The target is a bacterial 5-carboxymethyl-2-hydroxymuconate isomerase.

Target sequence: MPHLQLDHSTTVSIKPLLELLTEEFCQIKTIDPASVKSYSRPAEHYIPGNSAPTQFIHLAVCLLEGRNPDTLQEISDRLYAIGTEYIESHAQLPVSWTLEIREMNHPTYRKSTTG

Starting nanobody, numbered sequentially along the chain: QVQLQESGGGLVQAGGSLRLSCTVSGRTDDIRALGWFRQAAGKGREFVAAMNLLGGRTYHTDSVKGRFTISKDSAKNTMYLQMNSLKPEDTAVYYCAHISKIGNFYLEEYYDNWGQGTQVTVSS

Modelled complex:
Amino acid sequence: MPHLQLDHSTTVSIKPLLELLTEEFCQIKTIDPASVKSYSRPAEHYIPGNSAPTQFIHLAVCLLEGRNPDTLQEISDRLYAIGTEYIESHAQLPVSWTLEIREMNHPTYRKSTTG
Amino acid sequence: QVQLQESGGGLVQAGGSLRLSCTVSGRTDDIRALGWFRQAAGKGREFVAAMNLLGGRTYHTDSVKGRFTISKDSAKNTMYLQMNSLKPEDTAVYYCAHISKIGNFYLEEYYDNWGQGTQVTVSS
Repeated sequence: MPHLQLDHSTTVSIKPLLELLTEEFCQIKTIDPASVKSYSRPAEHYIPGNSAPTQFIHLAVCLLEGRNPDTLQEISDRLYAIGTEYIESHAQLPVSWTLEIREMNHPTYRKSTTG
Repeated sequence: QVQLQESGGGLVQAGGSLRLSCTVSGRTDDIRALGWFRQAAGKGREFVAAMNLLGGRTYHTDSVKGRFTISKDSAKNTMYLQMNSLKPEDTAVYYCAHISKIGNFYLEEYYDNWGQGTQVTVSS
């Protein structure tokens, strides 16, 4: 079950970016939109590296393992392009923009709806 | 409720062009995407093109890439499908539809409301 985790410390409006990323992600063949969880988390404190931008946005795409590398590259390329275009259009200060895919271990993954 | 109405269909010779219009009315502020589907006689409805309204990104089925262009006139609340280099295989009833939730734009089950359809016929 995919998670899109958008960590940030920025003046850029995050909700529209998260919506764009989620909508594009749901267009990828192997993704079931009903299974996707997308959320953002503002950093309470951010200490940039020397000479780094004072703002950051980081996307972690958490997926169950098992997809071939071409599919992972497609996900990375498409979502990074969305974020790049959005940040270039909306940021007034430099933003450190990064994306990674994290593969979740299939045998230890658990899912249910409780309550 | 959202209402959609297609227009601009007709008979055209192969190689010709048509522009379809989809006028959208009602509660339009929640719409996330607009799309075009088509249904040839005796076949299921298939995806043609869509536009994500938040960023304007467009999506096309492979058989129409380079020939069909989807666009929107926000002032008129109207979506268009410009169809160039038409082929007999493009003959179908064309429908517009909307999505107001997170979903897959290629799949008809994610679309909430549909227009009545407009016939496009491409002769040899």

All structures and outcomes here are computed predictions, and none has been confirmed by experiment.

## Variant 1

The nanobody received Arg57→Asn in CDR2 and Gly103→Gln in CDR3. Arg57 had formed a salt bridge with target Glu24 while lying near the like-charged Arg78, and the Gly103 backbone had hydrogen-bonded to target Gln27. The result was a large predicted loss. The model could not place the binder reliably, so the lost charge and the added bulk both remained possible causes.

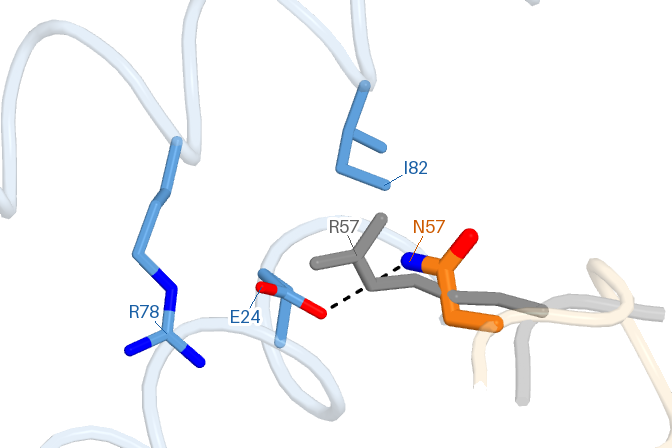
Arg57→Asn near target Glu24, Arg78 and Ile82, with the old side chain gray, the new one orange and target residues blue. Here and below, any dashes link polar atoms that lie close in one sampled model; only those that persist from model to model count as bonds in the text.

## Variant 2

Gly103→Met and Asn104→Met altered adjacent CDR3 residues, which had hydrogen-bonded to target Gln27 and the backbone of target Cys26, respectively. This variant was far less likely to bind, by the model. Its placement was uncertain, perhaps because two long side chains crowded a closely fitting loop.

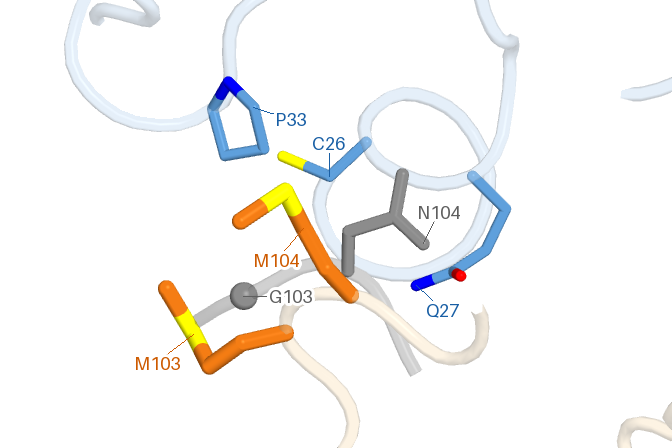
Gly103→Met and Asn104→Met near target Cys26, Gln27 and Pro33.

## Variant 3

Tyr59→Phe in CDR2 was paired with Tyr110→Ala in CDR3. Tyr59 had hydrogen-bonded to target Glu24 and rested against Gln27, while Tyr110 lay on target Pro33. A predicted loss followed. Phe59 still met Gln27 but lacked the hydroxyl for Glu24, and Ala110 made no lasting contact. Either missing interaction could have mattered.

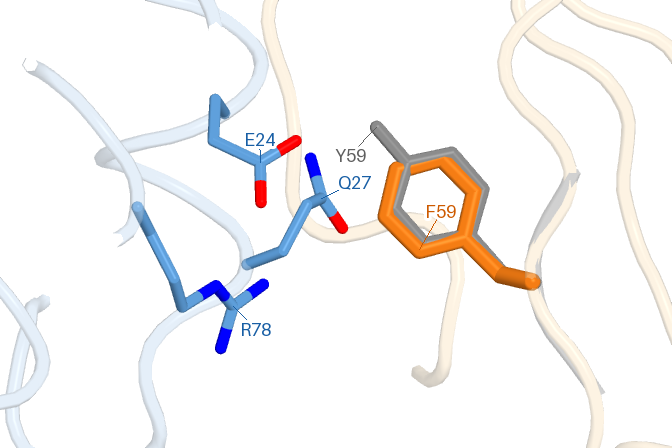
Tyr59→Phe near target Glu24, Gln27 and Arg78.

## Variant 4

Gly56→Ser changed a CDR2 residue with no consistent target contact, and Tyr110→Trp changed the ring lying on target Pro33. The pair gave a predicted gain and became the running best. Trp110 covered target Pro33 and Ala34, while Ser56 only grazed Leu20. Binder Arg57, Asn104 and Phe105 picked up packing against target Ile82, Pro33 and Glu23, respectively, though Asn104 lost its hydrogen bond. The broader ring may have suited this small nonpolar patch, but its effect was not isolated.

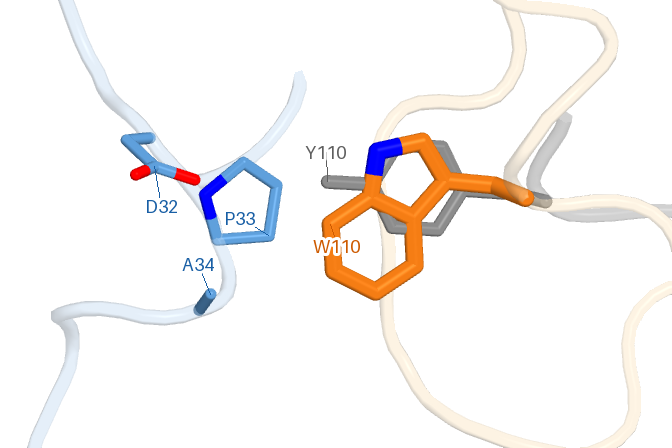
Tyr110→Trp near target Asp32, Pro33 and Ala34.

## Variant 5

Gly103→Asn and Phe105→Ile replaced two CDR3 residues whose backbones bonded to target Gln27. Phe105 had also leaned on target Glu23 and Gln27. The model made binding far less likely than for the running best. No dependable arrangement emerged, leaving no contacts to explain the loss.

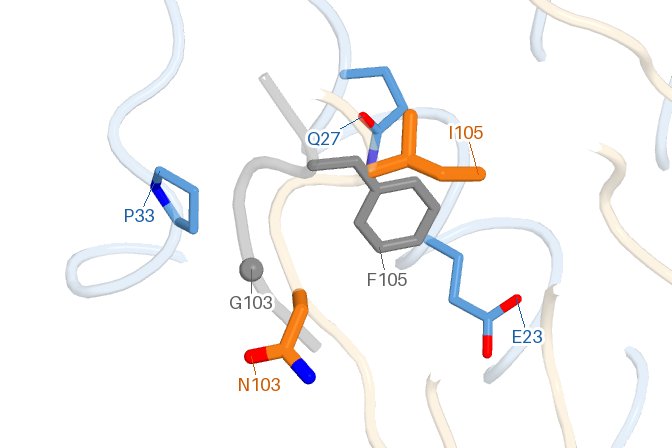
Gly103→Asn and Phe105→Ile near target Glu23, Gln27 and Pro33.

## Variant 6

Next came Ile102→Pro and Phe105→Tyr. In CDR3, Ile102 had sat against target Thr22 and Cys26, and Phe105 against Glu23 and Gln27. The predicted loss was large. Pro102 only brushed target Cys26 and Pro33, Tyr105 held Gln27 but not Glu23, and binder Asn52 lost its hydrogen bond to Glu23. Proline's short, rigid ring may have fitted the helix poorly, although the tyrosine could also have contributed.

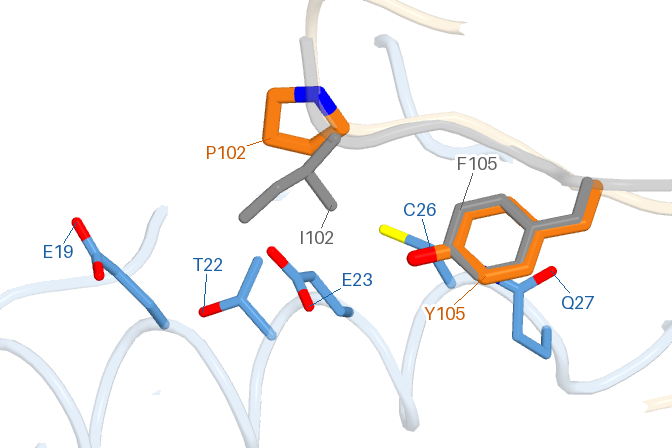
Ile102→Pro and Phe105→Tyr near target Glu19, Thr22, Glu23, Cys26 and Gln27.

## Variant 7

Arg32→Lys in CDR1 accompanied Gly103→Asn. Arg32 had formed a salt bridge with target Glu19, and Gly103 a backbone bond with target Gln27. This variant was less likely to bind, by the model. Lys32 scarcely reached target Glu19 and Glu23. Asn103 kept the backbone bond and met target Pro33, while binder Asn104 and Trp110 lost that contact. The missing salt bridge and the shifted loop probably outweighed a new hydrogen bond from binder Ser56 to target Glu85.

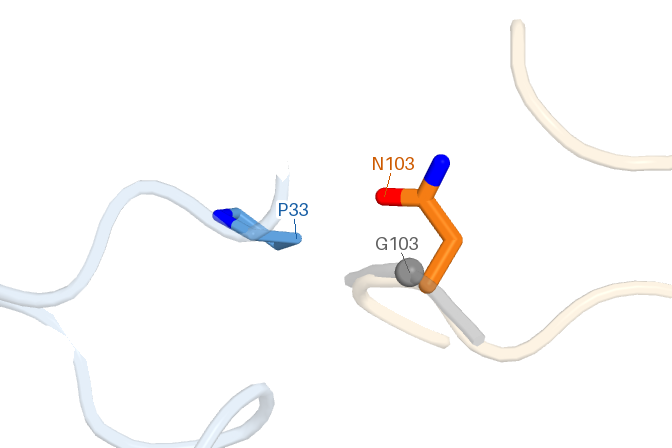
Gly103→Asn near target Pro33.

## Variant 8

Leu54→Trp enlarged a CDR2 side chain that had rested on target Leu20. Predicted binding was essentially unchanged, and the running best stayed. Trp54 also met only Leu20, so its extra surface apparently found nothing more to cover.

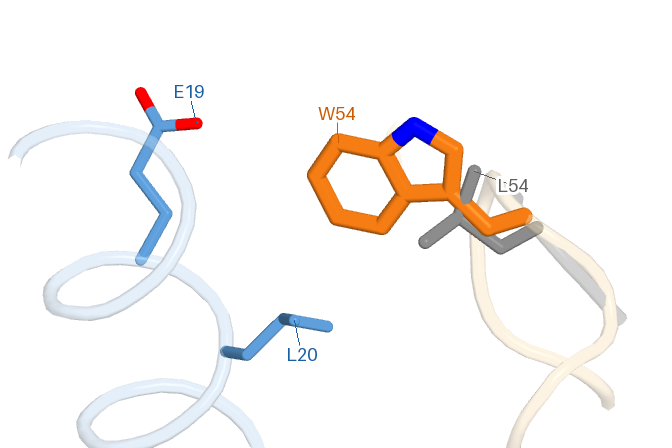
Leu54→Trp near target Glu19 and Leu20.

## Variant 9

Asn52→Arg replaced a CDR2 residue that had hydrogen-bonded to target Glu23. By the model, this variant was more likely to bind, and it became the running best. Arg52 formed a salt bridge with target Glu24 and lay along Leu20. Binder Arg57 gained a salt bridge with target Glu85 and no longer sat near the charge of Arg78. A long, positive side chain probably suited this glutamate-rich helix better than a short, neutral one.

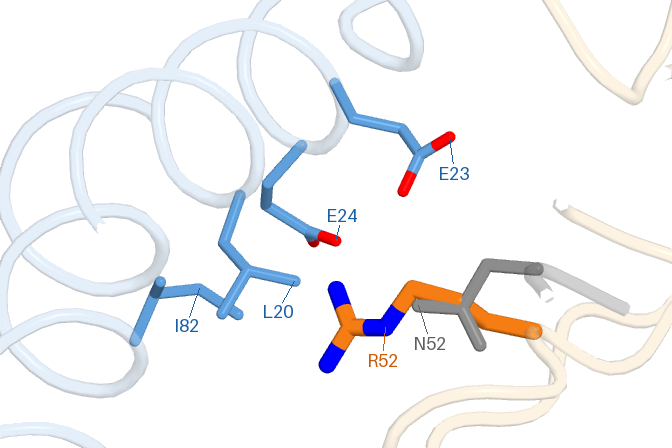
Asn52→Arg near target Leu20, Glu23, Glu24 and Ile82.

## Variant 10

Arg52→Leu came with Ile102→Met. Arg52 had engaged target Leu20 and Glu24, while Ile102 spanned target Glu19, Thr22 and Glu23. Together they brought a large predicted loss. Leu52 merely touched Glu23, and Met102 traded Glu19 for Cys26. The salt bridges from binder Arg32 to Glu19 and from binder Arg57 to Glu85 also vanished. Removing the charge at 52 may have unsettled the wider network, though the methionine's share was unknown.

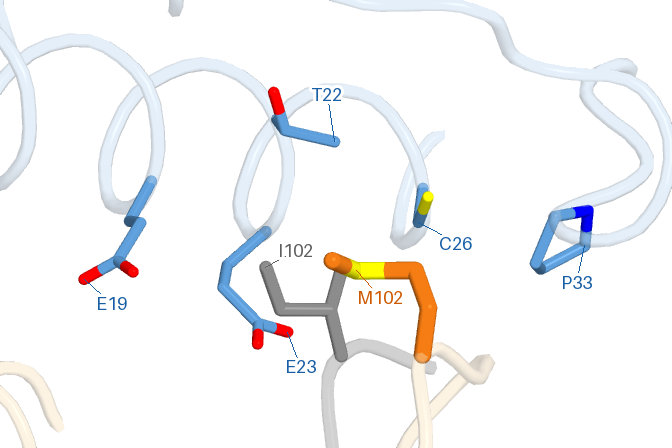
Ile102→Met near target Glu19, Thr22, Glu23, Cys26 and Pro33.

## Variant 11

The substitutions were Arg32→Ile and Arg57→Leu. Arg32 had paired with target Glu19 and Glu23, while Arg57 paired with target Glu85 and lay against Ile82. Binding became far less likely in the model. Ile32 kept only packing against Glu23, Leu57 hardly reached Glu24 or Ile82, and binder Arg52 and Leu54 came off target Leu20. Nonpolar side chains were probably poor partners for these acidic groups.

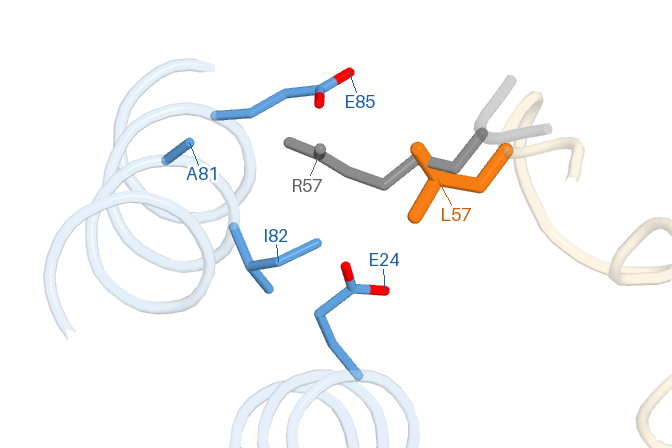
Arg57→Leu near target Glu24, Ala81, Ile82 and Glu85.

## Variant 12

Gly103→Ala was combined with Asn104→Phe. Gly103 had bonded to target Gln27, and in the running best Asn104 touched target Pro33 and again bonded to the Cys26 backbone. The outcome was a large predicted loss, with no trustworthy placement of the binder. Crowding at 103 or the loss of the amide at 104 could have been responsible.

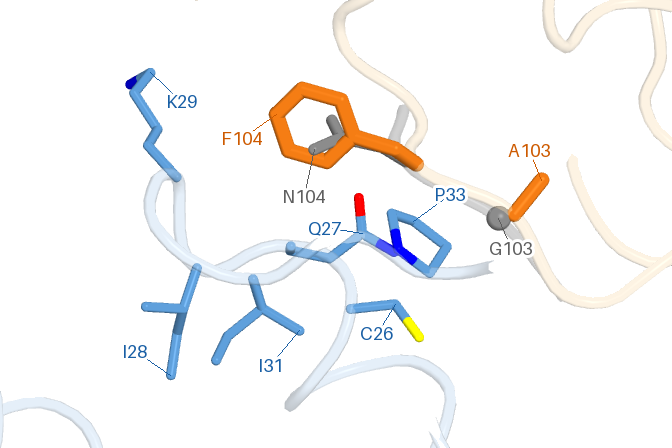
Gly103→Ala and Asn104→Phe near target Cys26, Gln27, Ile28, Lys29, Ile31 and Pro33.

## Variant 13

Leu54→Trp returned, now with Leu107→Lys in CDR3. Leu54 had rested on target Leu20, and Leu107 had no regular target contact. This was a predicted gain and became the running best. Trp54 now reached target Glu85, Tyr86 and His90 as well as Leu20, spanning two helices. Binder Ser56 hydrogen-bonded to Glu85, while binder Arg57 left Glu85 and Ile82 and again neared the charge of target Arg78. Lys107 stayed off the target.

The wider packing plausibly helped, but tryptophan alone had made no difference in variant 8. Its new fit may have depended on Arg52, present by then, or on an indirect effect of Lys107.

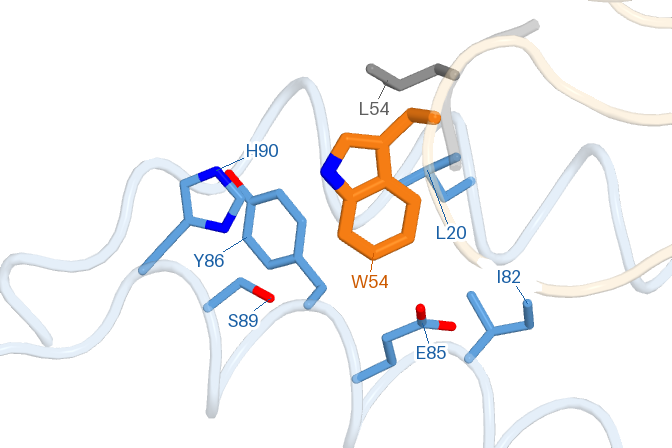
Leu54→Trp near target Leu20, Ile82, Glu85, Tyr86, Ser89 and His90.

## Variant 14

Tyr59→Leu was tried with Gly103→Ile. Tyr59 had hydrogen-bonded to target Glu24 and lain against Glu24 and Gln27, while the Gly103 backbone held Gln27. The variant was far less likely to bind, by the model, which settled on no clear complex. Losing the hydroxyl and ring, or adding a branched side chain at 103, may have disrupted the fit around Gln27.

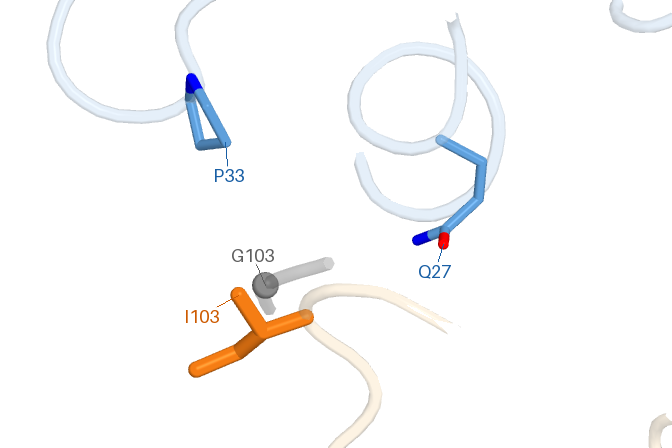
Gly103→Ile near target Gln27 and Pro33.

## Variant 15

Arg32→Lys was made alone, at the CDR1 residue that bridged target Glu19 and Glu23. It produced a large predicted loss. Lys32 touched Glu23 but formed neither salt bridge, and binder Ile102 lost target Glu19. Since the charge was unchanged, arginine's reach and broad guanidinium group were probably what engaged both glutamates. The loss was milder in variant 7, which had a different background and a second substitution.

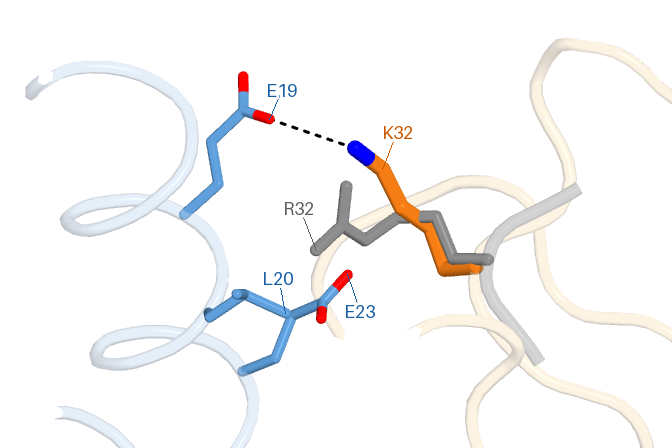
Arg32→Lys near target Glu19, Leu20 and Glu23.

## Variant 16

Arg32→Leu and Tyr59→Lys replaced the partner of target Glu19 and Glu23 and the ring against target Glu24 and Gln27. The model rated binding far less likely and gave no reliable placement. The lost salt bridges were a plausible cause, given variant 15, but the effect of Lys59 could not be separated.

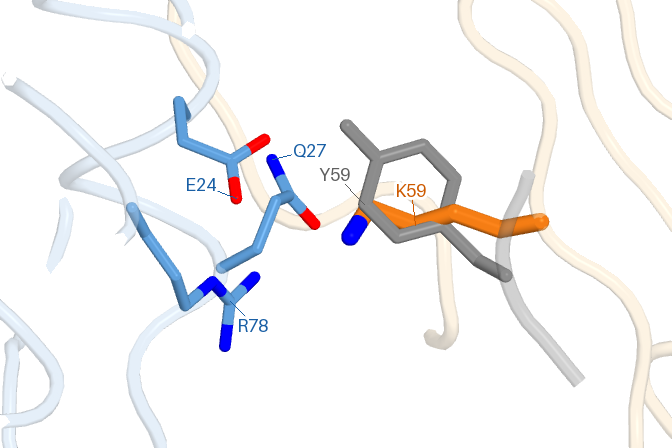
Tyr59→Lys near target Glu24, Gln27 and Arg78.

## Overall best

Variant 13 was the overall best and was far more likely to bind than the starting nanobody, by the model. It carried Asn52→Arg, Leu54→Trp, Gly56→Ser, Leu107→Lys and Tyr110→Trp, and its interface was predicted with confidence.

Final sequence: QVQLQESGGGLVQAGGSLRLSCTVSGRTDDIRALGWFRQAAGKGREFVAAMRLWGSRTYHTDSVKGRFTISKDSAKNTMYLQMNSLKPEDTAVYYCAHISKIGNFYKEEWYDNWGQGTQVTVSS

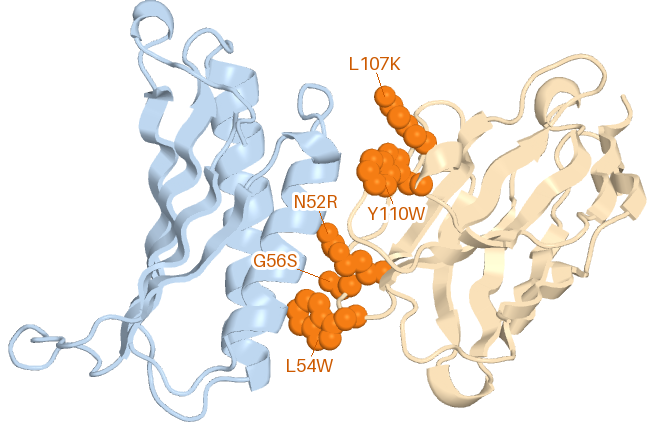
The whole final complex, with the target pale blue, the binder pale orange and side chains that differ from the start as orange spheres.

## What the predictions favored

The predictions favored arginines facing the target's acidic helix: binder Arg32 against Glu19 and Glu23, Arg52 against Glu23 and Glu24, and Arg57 against Glu24, despite the nearby target Arg78. Single substitutions supported arginine at 32 and 52, making these the firmest preferences.

Around this charged core, the best design placed binder Trp54 across target Leu20, Glu85, Tyr86 and His90, and Trp110 on target Pro33. Binder Ser56 and Tyr59 offered hydroxyls to target Glu85 and Glu24, respectively. In CDR3, Ile102 supplied nonpolar packing along target Glu19, Thr22 and Glu23, Phe105 laid its ring against Glu23 and Gln27, and the Gly103 and Phe105 backbones bonded to Gln27.

The predictions argued against lysine at binder position 32 and against nonpolar replacements for the three arginines. Every variant that replaced Tyr59, Ile102, Gly103, Asn104 or Phe105 was also a predicted loss, though always with two substitutions at once, so these residues were worth keeping without being shown to be individually essential.